# Designing a minibinder for a Burkholderiales HTH cro/C1-type protein

The target is an HTH cro/C1-type domain-containing protein from Burkholderiales.

Target sequence: MNDEGQFELQLAERLAALRLAAGWSLDELATRSGVSRATLSRLERAEASPTATLLSRLARAHGLPLSRLLADAEALPVRLLRAADQPRWHDQQSGFERLMRCPPLAGFATEVIEARLAPGAELVYEEPTVARLEHHLCLLEGDVSLTLQGQVYTLTAGDSISFRVTGRSVFANPGTEPARYLLAMTVPTL

Starting binder: SKEQNKKFQRASIDRLLPVAAEEAKSIKNRKEAVEYLRRKTKAALQFLMAKDFSEEEAFNMFLKLL

The two are predicted to dock like this:
Amino acid sequence: MNDEGQFELQLAERLAALRLAAGWSLDELATRSGVSRATLSRLERAEASPTATLLSRLARAHGLPLSRLLADAEALPVRLLRAADQPRWHDQQSGFERLMRCPPLAGFATEVIEARLAPGAELVYEEPTVARLEHHLCLLEGDVSLTLQGQVYTLTAGDSISFRVTGRSVFANPGTEPARYLLAMTVPTL
Amino acid sequence: SKEQNKKFQRASIDRLLPVAAEEAKSIKNRKEAVEYLRRKTKAALQFLMAKDFSEEEAFNMFLKLL
């Protein structure tokens, strides 16, 4: 099987997965995309090669940029990232350091950072990025105070908290030692 | 490197675009929808620490999905 045939199979699988994750029948996707049910069925079975126009309609129906849909179809099933290749970012003004453990990868919905928050540091986010972004915080070292819509949650090493942000949030280290935590963020499917 | 960081920042922004655009579609007043997207652009850049993107560059990426 050549590279073109492999891509068409992966694209077919991705299109089917997107439709099923949305909970849509082929008829419903046909209505939303303007692509006939018969064409959609053939595309999901890799029995037809889509035009760029047809792919653009499908991407729009799923709320994706076309470039993202194409990148997902080329995604490898396993992504190993060595520690040396994980980008590190430090903001001296806030006392916050970020290590991109599991970066945003094509074909995956979750990214994971490891964060270090200096003693006394405070990160204030006046509003969330998007309404349904899931956060899972695992505190590895130190103390963290997390304020969500006025409610304060105090964590010590070993604690975890899962949440969605709907308003103002504050991440603070009230202790005298650095706090280190993992934060997993999953972008919801539309 | 700087280019590698911007690539990851863009990928994170690209994940947020469809959700933000869907949120903006529920806003009937066009002026309010645009202001909403500007606020979400600022929130995304702050949260992601996306220092290699200008506010206007990121905002235009969100606006294309309206």

All structures and binding effects here are model predictions, and experiments might show something different.

## Where helices 1 and 2 meet the target's loops

The first variant changes the binder's Arg15 to Ile, Val19 to Gln, Ala44 to Ser and Met49 to Gln, and the modelled interface deteriorates sharply. The binder no longer settles into a reliable position. Arg15 had hydrogen-bonded to the target's backbone at Phe108 and Ala109, which an isoleucine side chain cannot do, while Val19 and Met49 had made nonpolar contacts. Any of these losses could matter.

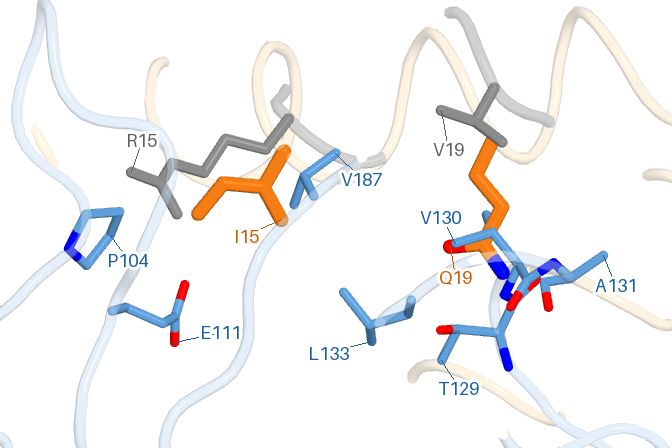
Arg15 to Ile and Val19 to Gln, overlaid on the parent's pose near target Pro104, Val130 and Val187, with old side chains gray, new ones orange and target residues blue. Throughout, dashed lines are the polar contacts of just the one model drawn; some don't hold up in repeat predictions, and the text doesn't count them.

With Lys40 to Phe alone, the modelled interaction gets much weaker, and the binder's placement is again uncertain. The lysine forms a salt bridge with the target's Glu127 and a hydrogen bond to the backbone of Pro128. An aromatic ring can replace neither, which probably explains the result.

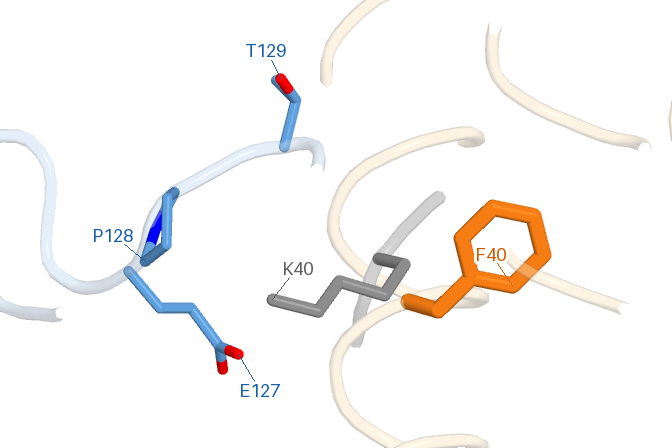
Lys40 to Phe, overlaid on the parent's pose beside target Glu127, Pro128 and Thr129.

Changing Phe8, Leu16, Val19 and Glu22 each to Ala greatly weakens the modelled interaction, leaving no dependable binding arrangement. These helix 1 side chains had covered target residues including Pro87, Pro103, Val130 and Leu190. Alanine is probably too short to reach that nonpolar surface. The starting design remains the parent sequence.

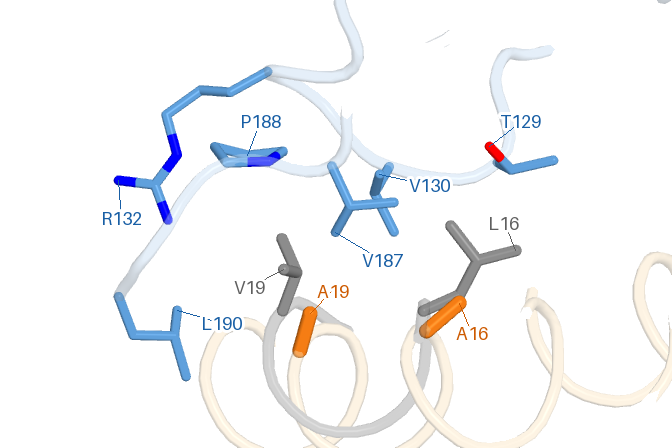
Val19 to Ala and Leu16 to Ala, overlaid on the parent's pose near target Thr129, Val130 and Leu190.

## Helix 2 and the loop that follows it

Leu48 to Val improves the modelled interface and becomes part of the parent sequence. Leu48 had made a backbone hydrogen bond to the target's Arg98, whereas valine only grazes Arg98 and Trp89. Elsewhere, the binder's Asn5 gains a hydrogen bond to the target's Arg88 backbone. A compact nonpolar residue may let the binder seat better, though the local contacts offer little explanation.

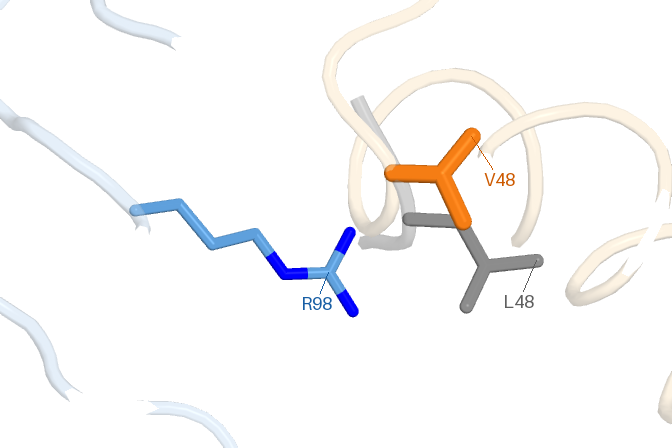
Leu48 to Val beside target Arg98.

The next variant combines Glu23 to Leu, Phe47 to Ser, Met49 to Tyr and Ala50 to Asn. Its modelled interaction is far weaker, with no trustworthy placement on the target. Serine removes a ring that lay against the target's Tyr125, Thr129 and Met185, and leucine gives up Glu23's hydrogen bond to the target's Ala131 backbone. Both are plausible causes, but neither is tested alone.

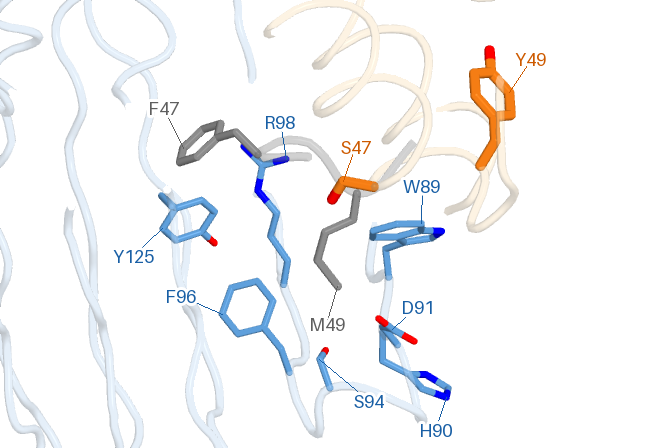
Met49 to Tyr and Phe47 to Ser, overlaid on the parent's pose near target Trp89, Phe96 and Tyr125.

The modelled interface deteriorates when Tyr36 becomes Asn. Neither residue makes a consistent contact with the target, so the effect looks indirect. The binder's Lys40 shifts its hydrogen bond from the target's Pro128 backbone to that of Thr129, and the binder's Phe47 loses touch with Thr129. The tyrosine, which stays, may help position helix 2.

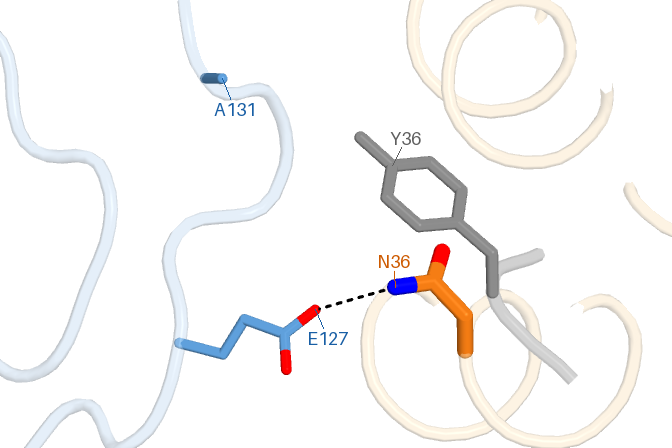
Tyr36 to Asn, with target Glu127 and Ala131.

## Helix 1 and the aromatic contacts

Phe8 to Tyr makes the modelled interaction stronger, and the parent sequence takes it up. The ring still rests against the target's Pro87 and Pro103 and now reaches Met100 too. Flat rings pair well with prolines, and tyrosine may fit this patch a little more fully, although no hydrogen bond to the target appears for its hydroxyl.

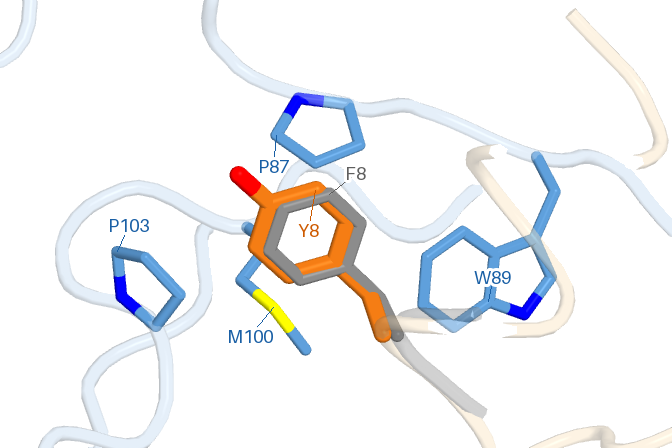
Phe8 to Tyr among target Pro87, Trp89, Met100 and Pro103.

With Leu16 to Phe, Pro18 to Leu, Phe47 to Tyr and Met61 to Glu together, the modelled interface improves greatly. All four substitutions enter the parent sequence.

The binder's Phe16 spreads across the target's Thr129, Val130, Leu133 and Val187, where leucine in the parent touched only Leu133. Tyr47 keeps the old ring's contacts, adds the target's Leu133 and hydrogen-bonds to His135. The binder's Leu18 and Glu61 reach a helix of the target, the former touching Ala52 and the latter hydrogen-bonding to Thr53. Removing a proline may also steady helix 1. Since the substitutions arrive together, the credit cannot be divided.

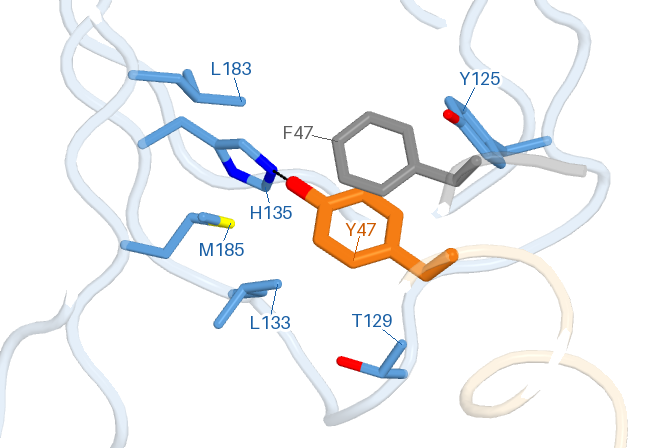
Phe47 to Tyr among target Tyr125, Thr129, Leu133, His135 and Met185.

A variant carrying Tyr8 to Trp, Asp14 to Tyr, Arg39 to Lys and Met49 to Phe has a much weaker modelled interaction. Trp8 adds contact with the target's Met100, but Tyr14 leaves Ala52 and Lys39 fails to keep the salt bridge to the target's Glu127. Phe49 picks up the target's Leu123 while losing Trp89, His90 and Arg98, perhaps because a rigid ring follows that surface less well than flexible methionine.

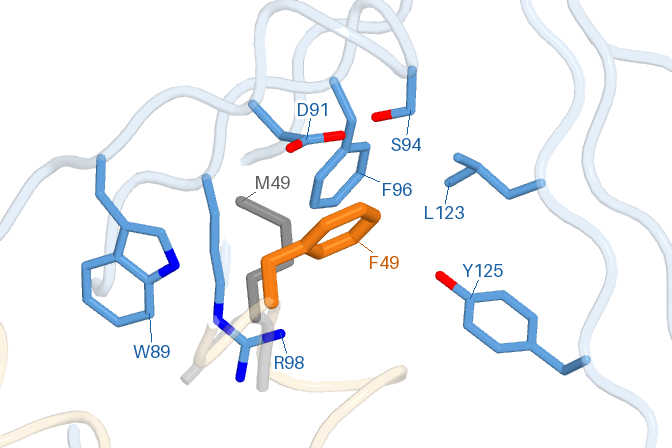
Met49 to Phe near target Trp89, Asp91, Phe96, Arg98 and Leu123.

Ser12 to Leu weakens the modelled interaction. Leucine reaches the target's Trp89, Met100 and Pro104, but gives up serine's hydrogen bond to Glu111. Crowding a carboxylate with a nonpolar group while removing its partner is likely to cost more than the added packing returns. Serine stays.

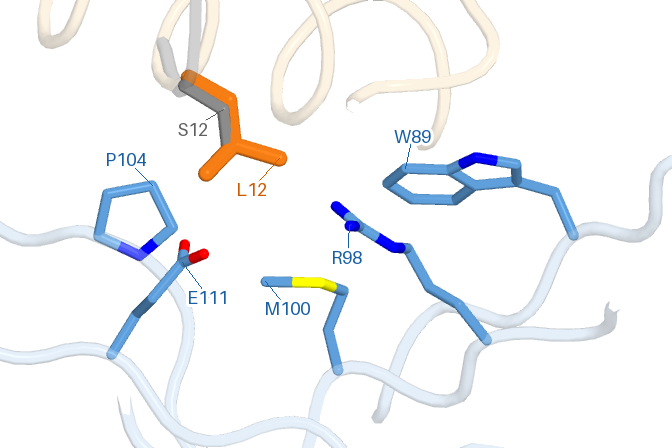
Ser12 to Leu near target Trp89, Met100, Pro104 and Glu111.

Combining Tyr8 to Trp, Lys40 to Ile, Gln46 to Lys and Val48 to Tyr makes the modelled interface deteriorate severely. The new rings do find partners: Trp8 extends to the target's Met100, Pro104 and Leu105, and Tyr48 meets Glu111 and Met185. However, the salt bridge to the target's Glu127 from position 40 disappears, as do hydrogen bonds to the target's backbone at Pro128, Val124 and Trp89. The broader packing apparently cannot make up for these polar links.

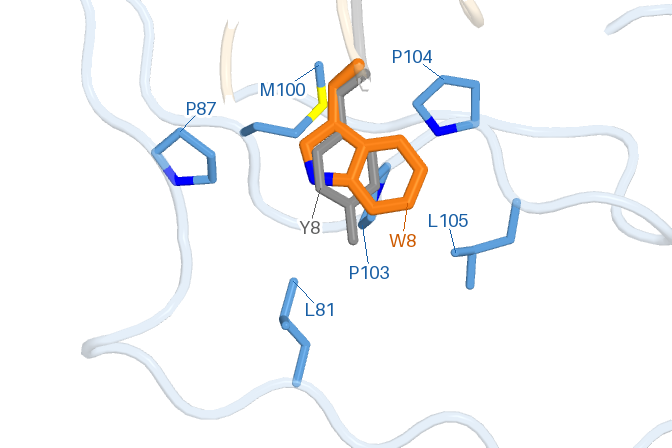
Tyr8 to Trp among target Pro87, Met100, Pro103, Pro104 and Leu105.

## Helices 2 and 3 against the target's strands and helix

The modelled interaction gets far weaker with Arg39 to Leu, Tyr47 to His, Glu61 to Leu and Leu65 to Gln. Leu39 cannot form a salt bridge with the target's Glu127. The smaller His47 keeps the target's Thr129 and Met185 but loses Tyr125, Leu133 and the hydrogen bonds to His135 and Arg98. On helix 3, both new residues lose hold of the target's Thr53. The damage may come from several of these sites.

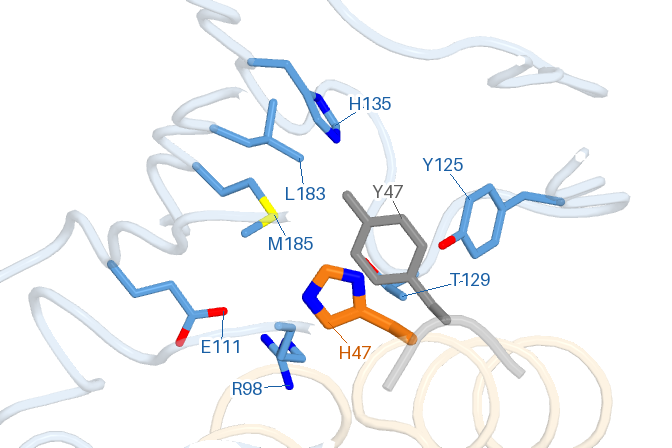
Tyr47 to His near target Tyr125, Thr129, His135 and Met185.

Val48 to Asn also makes the modelled interface deteriorate. In the current parent, valine makes a backbone hydrogen bond to the target's Trp89, while asparagine only brushes Trp89 and Arg98. Its binder neighbours suffer too: Tyr47 loses its hydrogen bond to the target's His135, and Met49 parts from His90 and Arg98. Valine, which is retained, may serve mainly to hold this stretch in place.

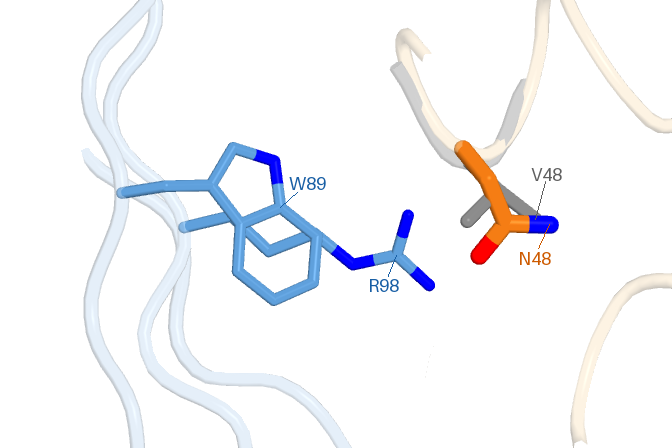
Val48 to Asn beside target Trp89 and Arg98.

## Around the target's Glu127 and Val130

When Arg39 becomes Val, the modelled interaction gets weaker. Valine still touches the target's Glu127 but cannot pair with its charge, and the binder's Asn5 loses its hydrogen bond to the target's Arg88. Since lysine also missed the salt bridge earlier, arginine's reach and broad charged tip may both matter.

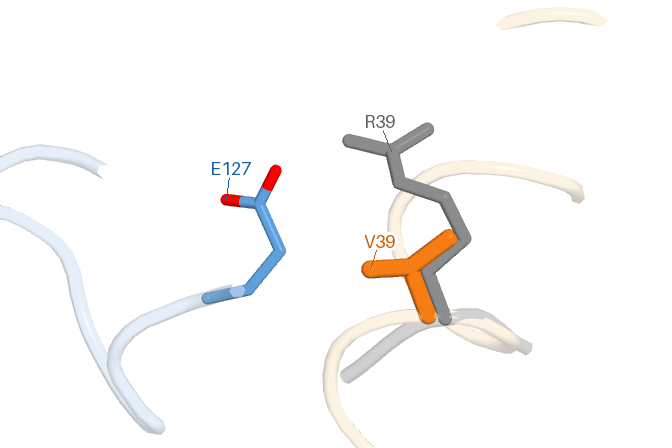
Arg39 to Val beside target Glu127.

Lys40 to Leu causes a large deterioration of the modelled interface. Leucine preserves contact with the target's Thr129 but loses the salt bridge to Glu127 and the hydrogen bond to Pro128. Farther away, the binder's Tyr47 loses its backbone hydrogen bond to the target's Arg98, suggesting that the lysine helps align the wider interface.

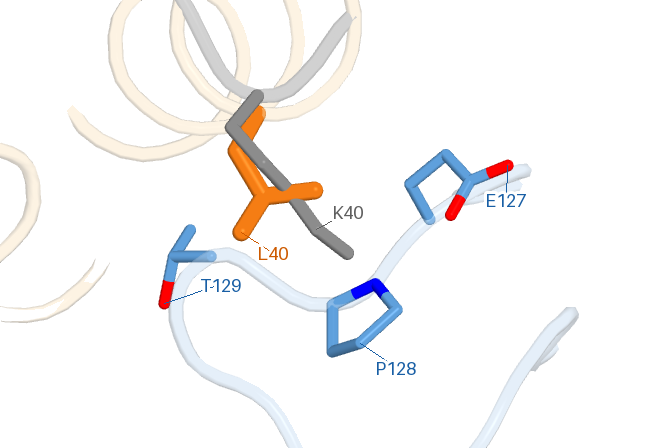
Lys40 to Leu beside target Glu127, Pro128 and Thr129.

Val19 to Ile adds just one carbon, yet the modelled interaction gets much weaker. Both side chains touch the target's Val130, Val187, Pro188 and Leu190, so the immediate partners do not explain it. The binder's Phe16 and Glu23 lose contact with the target's Leu133 and Val130, respectively, hinting that extra bulk in a snug site nudges helix 1 away.

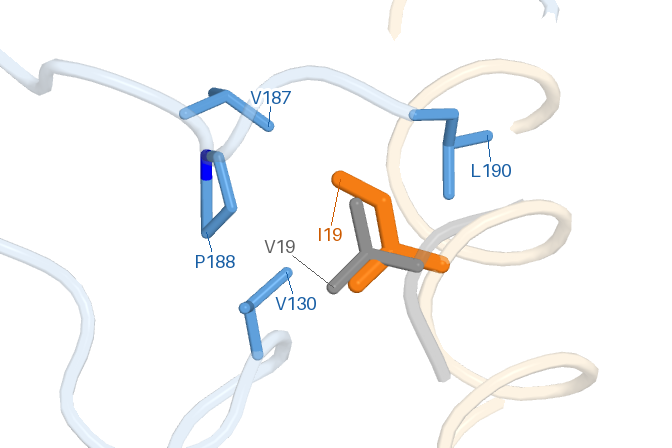
Val19 to Ile among target Val130, Val187, Pro188 and Leu190.

With Lys40 to Met, the modelled interface deteriorates sharply. Methionine is long and flexible like lysine, and it lies against the target's Glu127 and Thr129, but it forms neither the salt bridge nor the hydrogen bond. Together with the phenylalanine and leucine results, this points to lysine's charged amino group as the important feature.

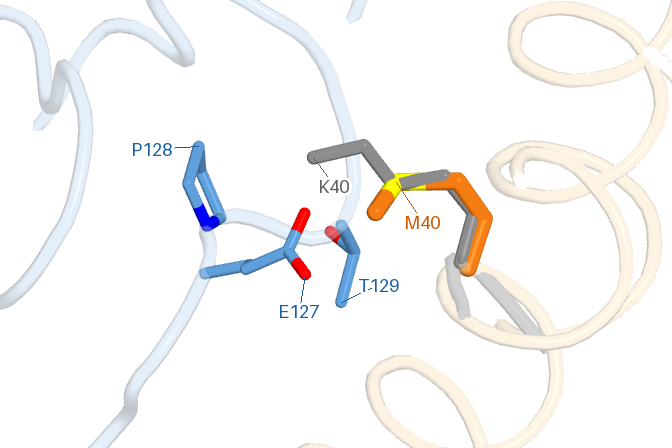
Lys40 to Met beside target Glu127, Pro128 and Thr129.

Glu22 to Ile, Tyr36 to Glu, Arg39 to Glu and Ala43 to Leu together leave the modelled interaction far weaker. Ile22 still touches the target's Leu190, and Leu43 adds contact with Glu127. Glu36 and Glu39, however, find no lasting partner, and the salt bridge from position 39 is gone. New negative charge near the target's Glu127 is a likely contributor, though it is not isolated here.

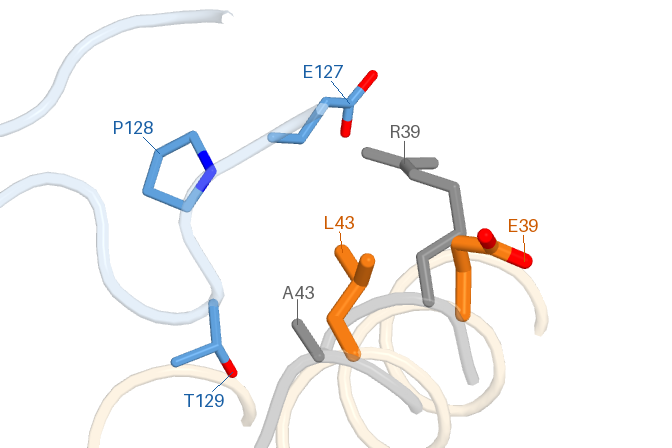
Ala43 to Leu and Arg39 to Glu near target Glu127, Pro128 and Thr129.

## The whole interface

The best design is the parent sequence carrying Phe8 to Tyr, Leu16 to Phe, Pro18 to Leu, Phe47 to Tyr, Leu48 to Val and Met61 to Glu. Its modelled interaction is far stronger than the starting design's, and its interface is predicted with confidence.

Final binder: SKEQNKKYQRASIDRFLLVAAEEAKSIKNRKEAVEYLRRKTKAALQYVMAKDFSEEEAFNEFLKLL

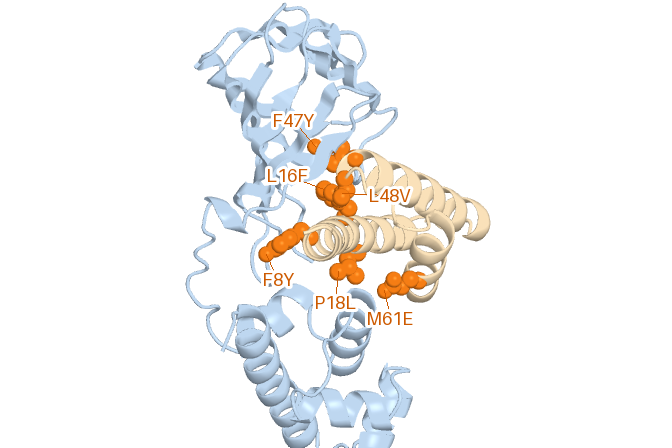
The final complex, with the target pale blue, the binder pale orange and side chains that differ from the start shown as orange spheres.

The predictions favor a binder that keeps its polar anchors. The clearest are Lys40 and Arg39, which supply positive charge to the target's Glu127, and Ser12, a small hydrogen-bond partner for the target's Glu111. The binder's Arg15, Glu23 and Gln46 bond to the target's backbone, though none is tested alone.

Around these anchors, the predictions favor closely fitted packing: tyrosine at binder position 8 against the target's Pro87 and Pro103, valine at 19 beside the target's Val130 and Val187, and valine at 48 near the target's Trp89. The binder's Tyr36 seems to help indirectly. Phe16, Leu18, Tyr47 and Glu61 are favored as a group, offering nonpolar cover along with hydrogen bonds to the target's His135 and Thr53. Flexible Met49 spans the target's Trp89 and Phe96, and every variant that replaces it, always alongside other substitutions, fares worse.

The predictions argue against nonpolar replacements at binder positions 12, 39 and 40, extra bulk at 19, and asparagine at 36 or 48. Acidic residues near the target's Glu127 also look unpromising. On this target, a side chain that touches more residues can still weaken the modelled interaction when it displaces a well-placed hydrogen bond or salt bridge.